# Designing a minibinder against ribonuclease VapC

The target is the bacterial ribonuclease VapC: MIGLDTGFFVELLRGRLDAIEIWRQLVEGEKEAVVSCLTLFELERLSLKGAISGSEILIEGIEAVCSILWIGTPELPSQAARLSHGLGIPAFDSLILASFLAADITAVYTTDSHLESYREKGVNIIRI

The starting binder has 63 residues: RKLEIAEELIEELENNPKGRPFALMLKLILENVPIFYEDPEEAERVKEQVAELALEVLERRRQ

Predicted structure:
């Protein structure tokens, strides 16, 4: 099971072949993926800004193909706050990271270099 | 051209529940070409890539 963030979906929409292959594998059941609910927020914001088009269809596809990681307990925001403070990373990135950690995700397709800093703290997340 | 064939294949996949999420993604990539690619040569390369991917998927499903 892999994690996907906003950067993955942007590269997918750009037509990057490795992102398209991952999407094909997910559609065909060869892989499983999780997506933070915060990534849905980011994709909508990008669409409102005109940086991408078609967020409604994209989000429907994500819901159909991936599992959505919702925030339903206070433990997740508290861990995200500690990560944000301790690693000096933006609140949104820390919430997404905390969601992946809570789901035991070890591999994430992302364009965000901040994930590399977590490995120095002993967090087992691999950028793919 | 390959693009016209790809559009027909994307419509065929869209009507198949298993193929629909992939077909919709190919349509989204085409929709986003004007946003991501100002260079007409790059835009055409991406459109050709989408057409080739659509053909590849259809050929595998017809086997």
């Amino acid at each position: 099971m892999i994690g996907l963030d906003t950067g993955f979906f942007v590269e997918l929409l750009r037509g990057r072949l490795d992102a398209i292959e991952i999407w094909r594998q997910l559609v065909e059941g060869e892989k499983e993926a999780v997506v933070s609910c915060l990534t849905l927020f980011e994709l909508e914001r990008l669409s409102l800004k005109g940086a991408i088009s078609g967020s409604e269809i994209l989000i429907e596809g994500i819901e159909a193909v991936c599992s959505i990681l919702w925030i339903g307990t206070p433990e997740l925001p508290s861990q995200a706050a500690r990560l944000s403070h301790g690693l000096g990373i933006p609140a949104f990135d820390s919430l997404i990271l905390a969601s992946f950690l809570a789901a035991d995700i070890t591999a994430v397709y992302t364009t965000d270099s901040h994930l590399e800093s977590y490995r120095e703290k002993g967090v087992n997340i691999i950028r793919i | 051209r390959k693009l016209e064939i790809a559009e027909e294949l994307i419509e065929e996949l869209e009507n198949n529940p298993k193929g629909r999420p992939f077909a919709l993604m190919l349509k989204l990539i085409l929709e986003n070409v004007p946003i991501f690619y100002e260079d007409p040569e790059e835009a055409e390369r991406v459109k050709e890539q989408v057409a080739e991917l659509a053909l590849e998927v259809l050929e595998r499903r017809r086997q």

The site on the target combines a nonpolar patch on helices, including L12, L13, I20, W23, I57 and L58, with loops around G15 and S53 and the charged residues R24 and E28. The binder lays its second helix across this surface, and its third helix adds contacts alongside. Nothing here is measured: all structures and outcomes are computed predictions. Each trial makes a replacement in the current lead, the best design so far, which at first is the starting binder.

1. Binder E31, in the second helix, rests against target S53 and hydrogen-bonds to it. True or false: the E31→R variant binds less tightly than the current lead? False; predicted binding is roughly equal, and the lead stands. Arginine makes the same contacts, which suggests that the sign of the charge matters little beside this serine.

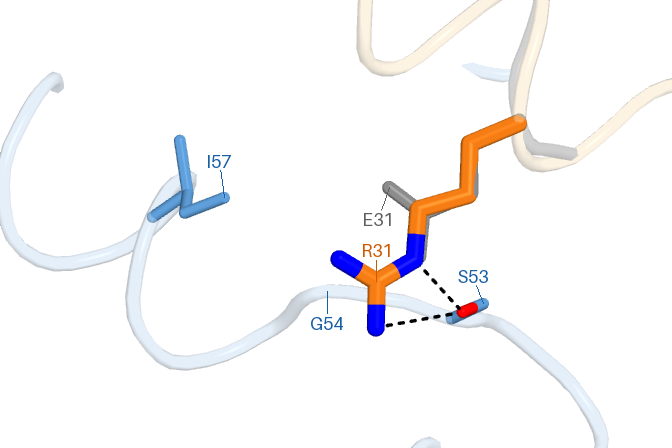
E31→R near target S53, G54 and I57, with the old side chain gray, the new one orange and target residues blue. Only one of the repeated predictions is pictured each time, with dashes for its possible hydrogen bonds; the discussion ignores those that don't recur across predictions.

2. Binder F22 lies against target I20 and R24. Should F22→E bind worse than the current lead? No, it should bind about as well according to the prediction, and it is not kept. The glutamate touches target V27 and sits near the like charge of target E28. Elsewhere, binder M25 gains target L58 while binder E31 loses target S53, so gains and losses may cancel.

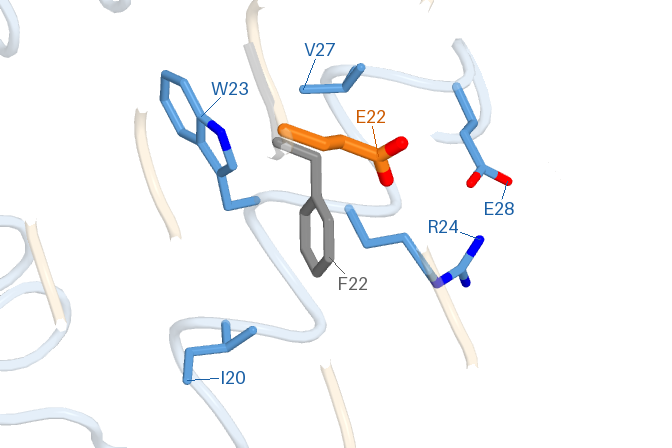
F22→E with target I20, R24, V27 and E28.

3. Does F22→H, replacing the same ring beside target I20 and R24, improve binding? No, computed binding stays about the same, and phenylalanine remains. Histidine touches target R24, V27 and E28 and hydrogen-bonds to E28. Such a bond may be worth little if it merely replaces bonds to water.

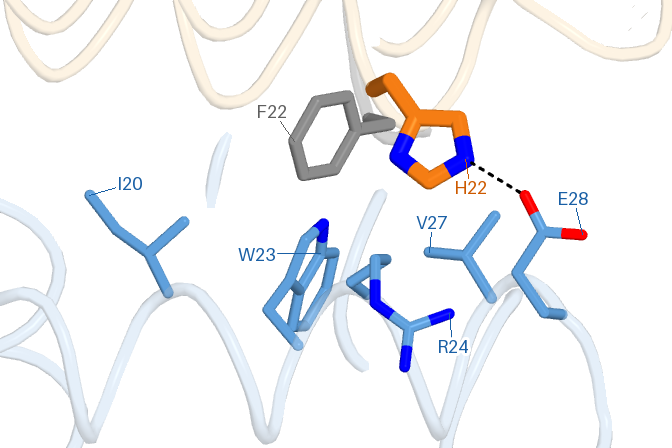
F22→H with target I20, R24, V27 and E28.

4. Binder Q49, in the third helix, hydrogen-bonds to the backbone of target G15 and touches target L17. Which way does binding move with Q49→N? Nowhere; the prediction stays flat, and the lead is unchanged. The shorter asparagine still touches L17 but loses the hydrogen bond, which therefore seems dispensable.

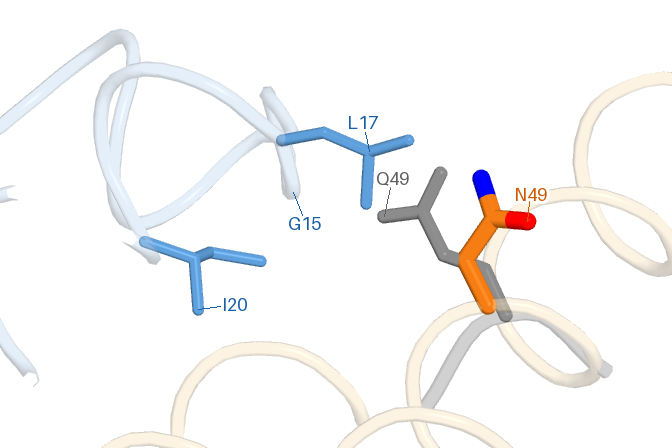
Q49→N with target G15, L17 and I20.

5. Binder M25 nestles against target L12 and W23. Would M25→F compromise the binder's hold? Yes, the predicted hold weakens, so methionine stays. The ring keeps those neighbors and adds target L58 and G61, but binder P21 loses its backbone hydrogen bond to target W23 and its contact with target V27. A rigid ring probably fits less easily than flexible methionine and displaces the nearby end of the helix.

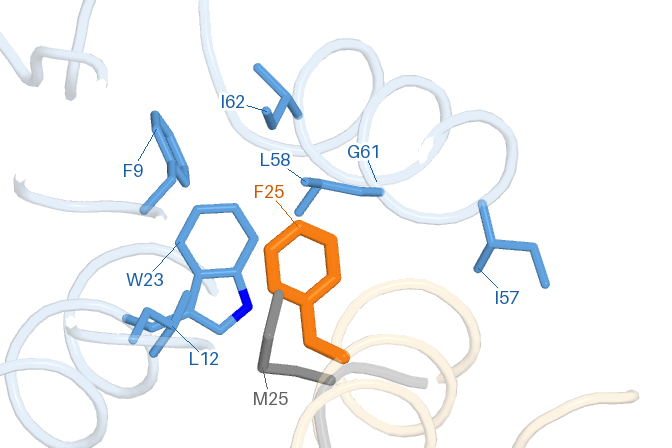
M25→F with target L12, W23, L58 and G61.

6. Binder N32 touches target L13 and S53 and hydrogen-bonds to the serine's backbone. Would the N32→F variant outcompete the current lead? No, it is predicted to lose by a wide margin and is discarded. Phenylalanine only grazes S53, and binder E31 also loses its hydrogen bond to that residue. This loop likely needs a compact polar partner for its backbone, a role that a bulky hydrocarbon ring cannot fill.

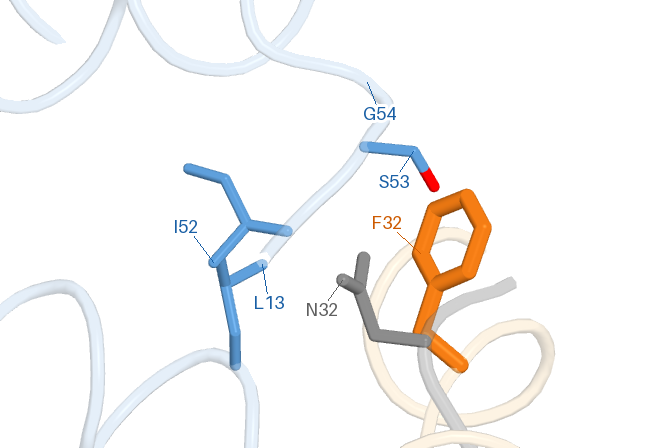
N32→F with target L13, I52, S53 and G54.

7. Binder L28 sits among target L13, G54, I57 and L58. True or false: L28→A makes binding less tight? False; modelled binding is roughly equal, and the lead keeps leucine. Alanine touches only I57, but binder R20 gains a salt bridge to target E60, which binder L24 now touches too. These additions may offset the lost packing, or leucine's bulk may simply be unnecessary.

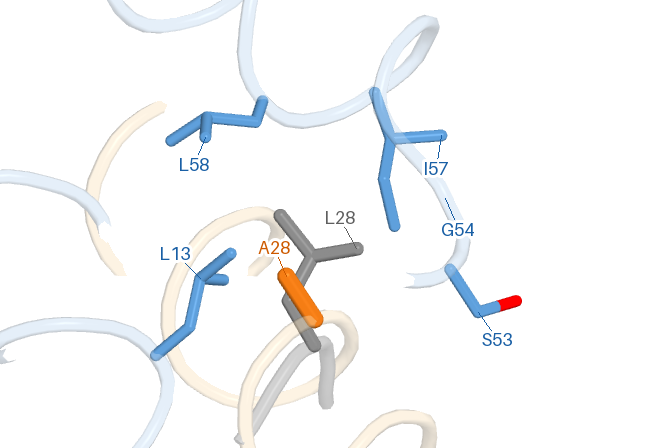
L28→A with target L13, G54, I57 and L58.

8. Binder R60 forms a salt bridge with target E28 while lying near the positive charge of target R24. Should we expect R60→L to bind worse than the current lead? No, the prediction is about the same, and arginine stays. Leucine makes no lasting contact with the target. An attraction and a repulsion disappear together, plausibly with little net effect.

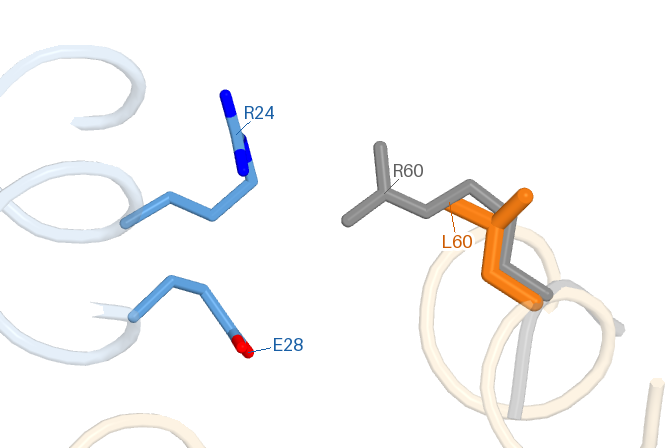
R60→L with target R24 and E28.

9. Back at binder L28, beside target L13, G54, I57 and L58, does L28→M strengthen binding? No, predicted binding holds about level, so the lead is unchanged. Methionine touches G54 and I57, while binder M25 picks up target L58. A flexible chain of similar size seems to be accommodated without offering anything extra.

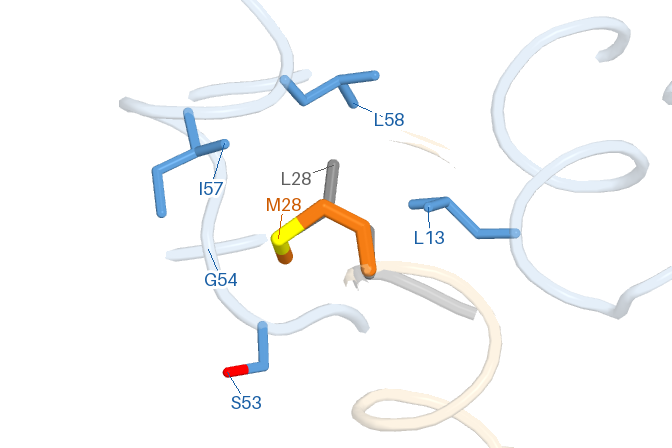
L28→M with target L13, G54, I57 and L58.

10. R60→E reverses the charge of the binder residue that pairs with target E28 and lies close to target R24. In which direction does binding move? In neither; computed binding is flat, and the replacement is dropped. Glutamate could in principle pair with R24, but it finds no steady partner. Together with the leucine result, this suggests that position 60 contributes little.

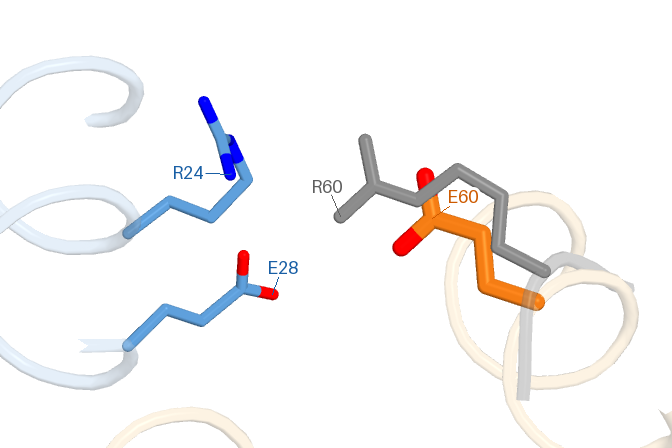
R60→E with target R24 and E28.

11. Would L28→F, replacing the binder leucine that meets target L13, G54, I57 and L58, loosen the hold? Yes, the predicted hold is far weaker, and leucine stays. The ring retains those neighbors and adds target S53, yet binder P21 loses its backbone hydrogen bond to target W23 and its packing against target V27 and V65. Since alanine and methionine are tolerated, the likely problem is rigid bulk that levers the helix out of place.

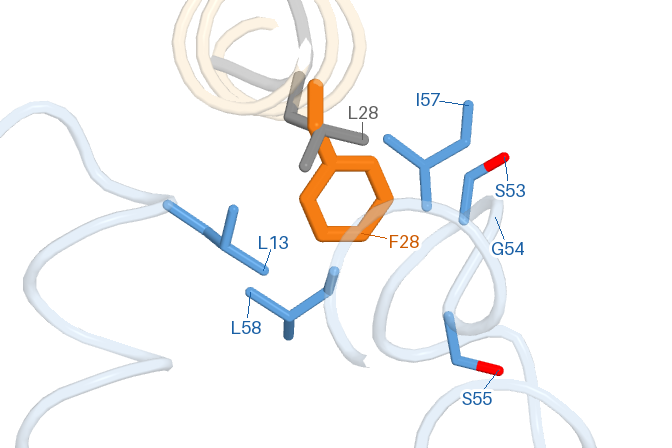
L28→F with target L13, S53, G54, I57 and L58.

12. Binder F36, at the end of the second helix, leans on target V10, L13 and R14. Would the F36→L variant outcompete the current lead? Yes, it is predicted to bind better, and it becomes the current lead. Leucine gives up V10, keeps L13 and R14, and gains a backbone hydrogen bond to R14. Among other shifts, binder M25 reaches target L58 and binder I29 reaches target L12. The smaller side chain may let the helix seat more comfortably.

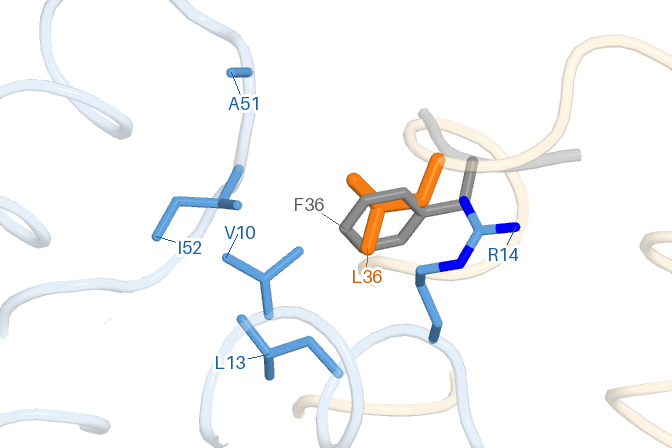
F36→L with target V10, L13 and R14.

13. In this new lead, binder L28 touches target G54, I57 and L58. True or false: L28→F now gives weaker binding than the current lead? True, predicted binding is far weaker, and the variant is set aside. The ring gains target L13 and S53 but loses I57, as does binder L24. Binder P21 again loses its hydrogen bond to target W23, supporting the idea that a ring here unseats the helix.

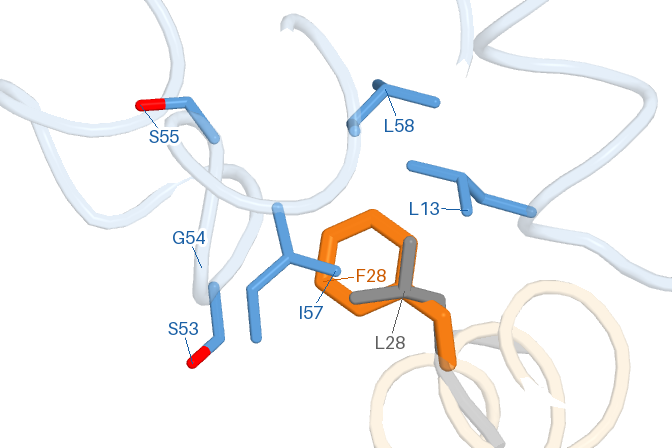
L28→F with target L13, S53, G54, I57 and L58.

14. Binder V33 only brushes target L13 and R14. Should V33→L bind worse than the current lead? No, it is expected to bind about equally well, and valine is retained. Leucine makes firmer contact with R14, and binder V46 now meets target G15, but this added packing apparently brings no net benefit.

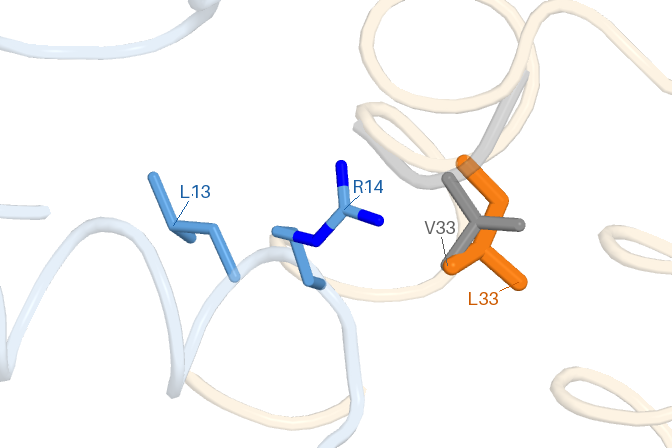
V33→L with target L13 and R14.

15. Binder V46, in the third helix, makes glancing contact with target R14 and G15. Does V46→E make a better binder? No, it is predicted to bind worse and is not carried forward. Glutamate's contact is just as slight, with no salt bridge to R14, and binder M25 loses target L58. The contacts offer little explanation, although a charge partly shielded from water without a partner could be costly.

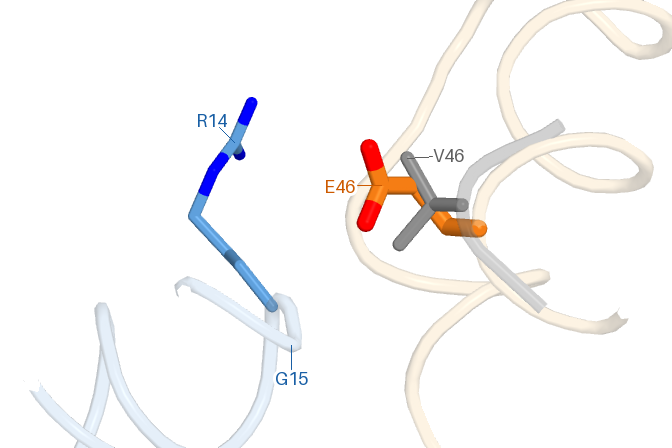
V46→E with target R14 and G15.

16. Binder L53, also in the third helix, rests on target L17 and I20. Which way does binding move with L53→Y? Upward in the prediction, and this variant, which also carries F36→L, becomes the current lead. Tyrosine preserves the nonpolar contacts and extends to target E21, touching it and forming a hydrogen bond. It probably suits this boundary because its ring covers nonpolar surface while its hydroxyl can reach the carboxylate.

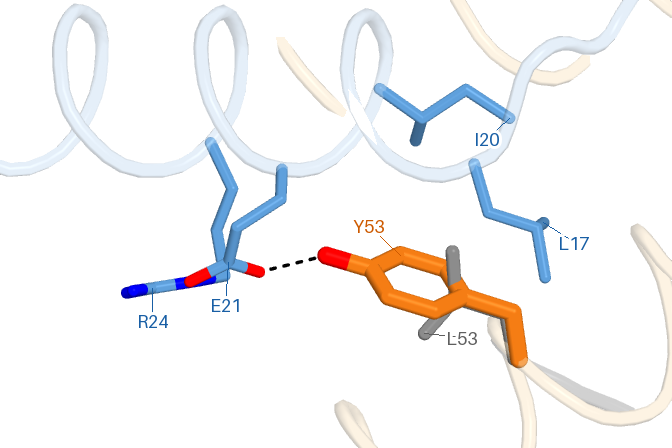
L53→Y with target L17, I20, E21 and R24.

17. Binder V33 now lightly touches target L13, R14 and G15. Would V33→L compromise the hold of this lead? Yes, the modelled hold weakens, so valine stays. Leucine again settles against R14, while binder I35 gains contact with target I52 and binder N32 loses it. These shifts do not clearly explain why a previously neutral replacement now hurts; perhaps the design with Y53 has less freedom to adjust.

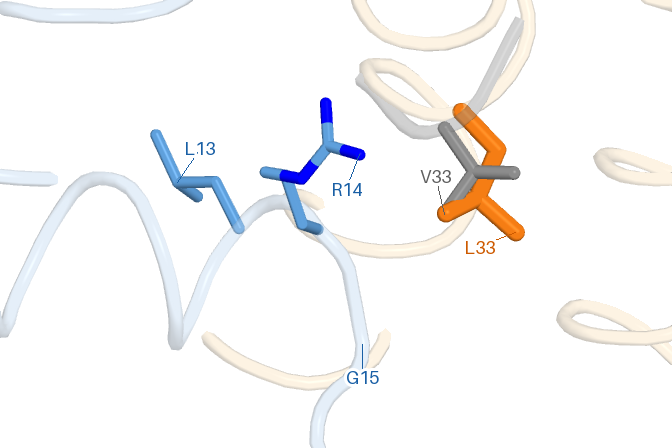
V33→L with target L13, R14 and G15.

18. Binder E31 still touches target S53 and hydrogen-bonds to it. Would the E31→M variant outcompete the current lead? Probably not; they are predicted to be evenly matched, and the lead stands. Methionine touches S53 without the hydrogen bond, suggesting that the bond is optional. Binder N32 loses target I52 here too, so that loss alone is unlikely to explain the previous trial.

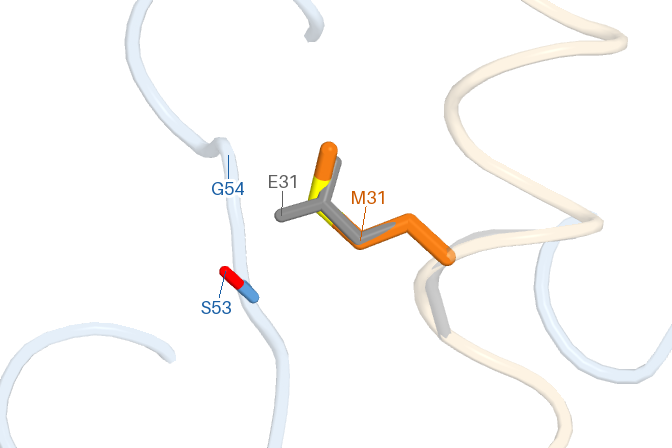
E31→M with target S53 and G54.

The best design carries F36→L/L53→Y and is predicted to bind far better than the start, with a confidently modelled interface: RKLEIAEELIEELENNPKGRPFALMLKLILENVPILYEDPEEAERVKEQVAEYALEVLERRRQ

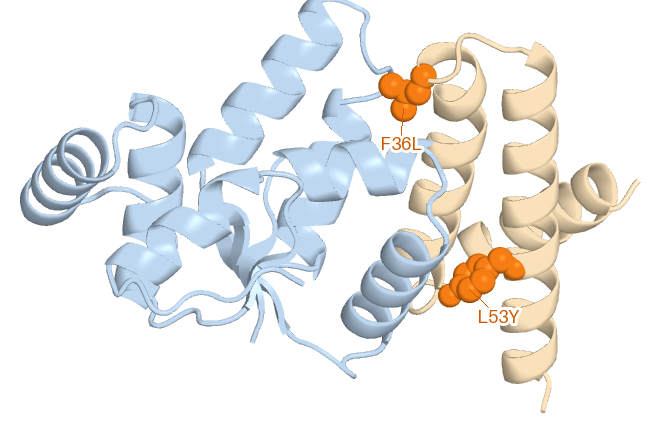
The final complex, with the target pale blue, the binder pale orange and the side chains from F36→L/L53→Y as orange spheres.

What, then, does this target want from a binder? The predictions favor a helix that lays moderately sized nonpolar side chains across the patch formed by target L12, L13, I20, W23, I57 and L58. Binder L24, M25, L28 and I29 provide that surface, with methionine preferred over phenylalanine at 25, and alanine, leucine or methionine all acceptable at 28. Hydrogen bonds involving backbone atoms appear to position the helix: binder P21 to target W23, the small polar N32 of the binder to target S53, and binder L36 and Y37 to target R14. On the binder's third helix, the predictions favor tyrosine at 53, where it covers target L17 and I20 and bonds to target E21.

The predictions chiefly disfavor rigid bulk along the middle and end of the binder's second helix: phenylalanine fares worse than the retained residue at 25 and 36, and far worse at 28 and 32. They also favor keeping valine over glutamate at binder position 46 and, once Y53 is present, over leucine at 33. Binder positions 22, 31, 49 and 60 tolerate the replacements tried but gain nothing from them. Touching more of the target is not enough in itself; a side chain seems to help only if the rest of the binder stays seated.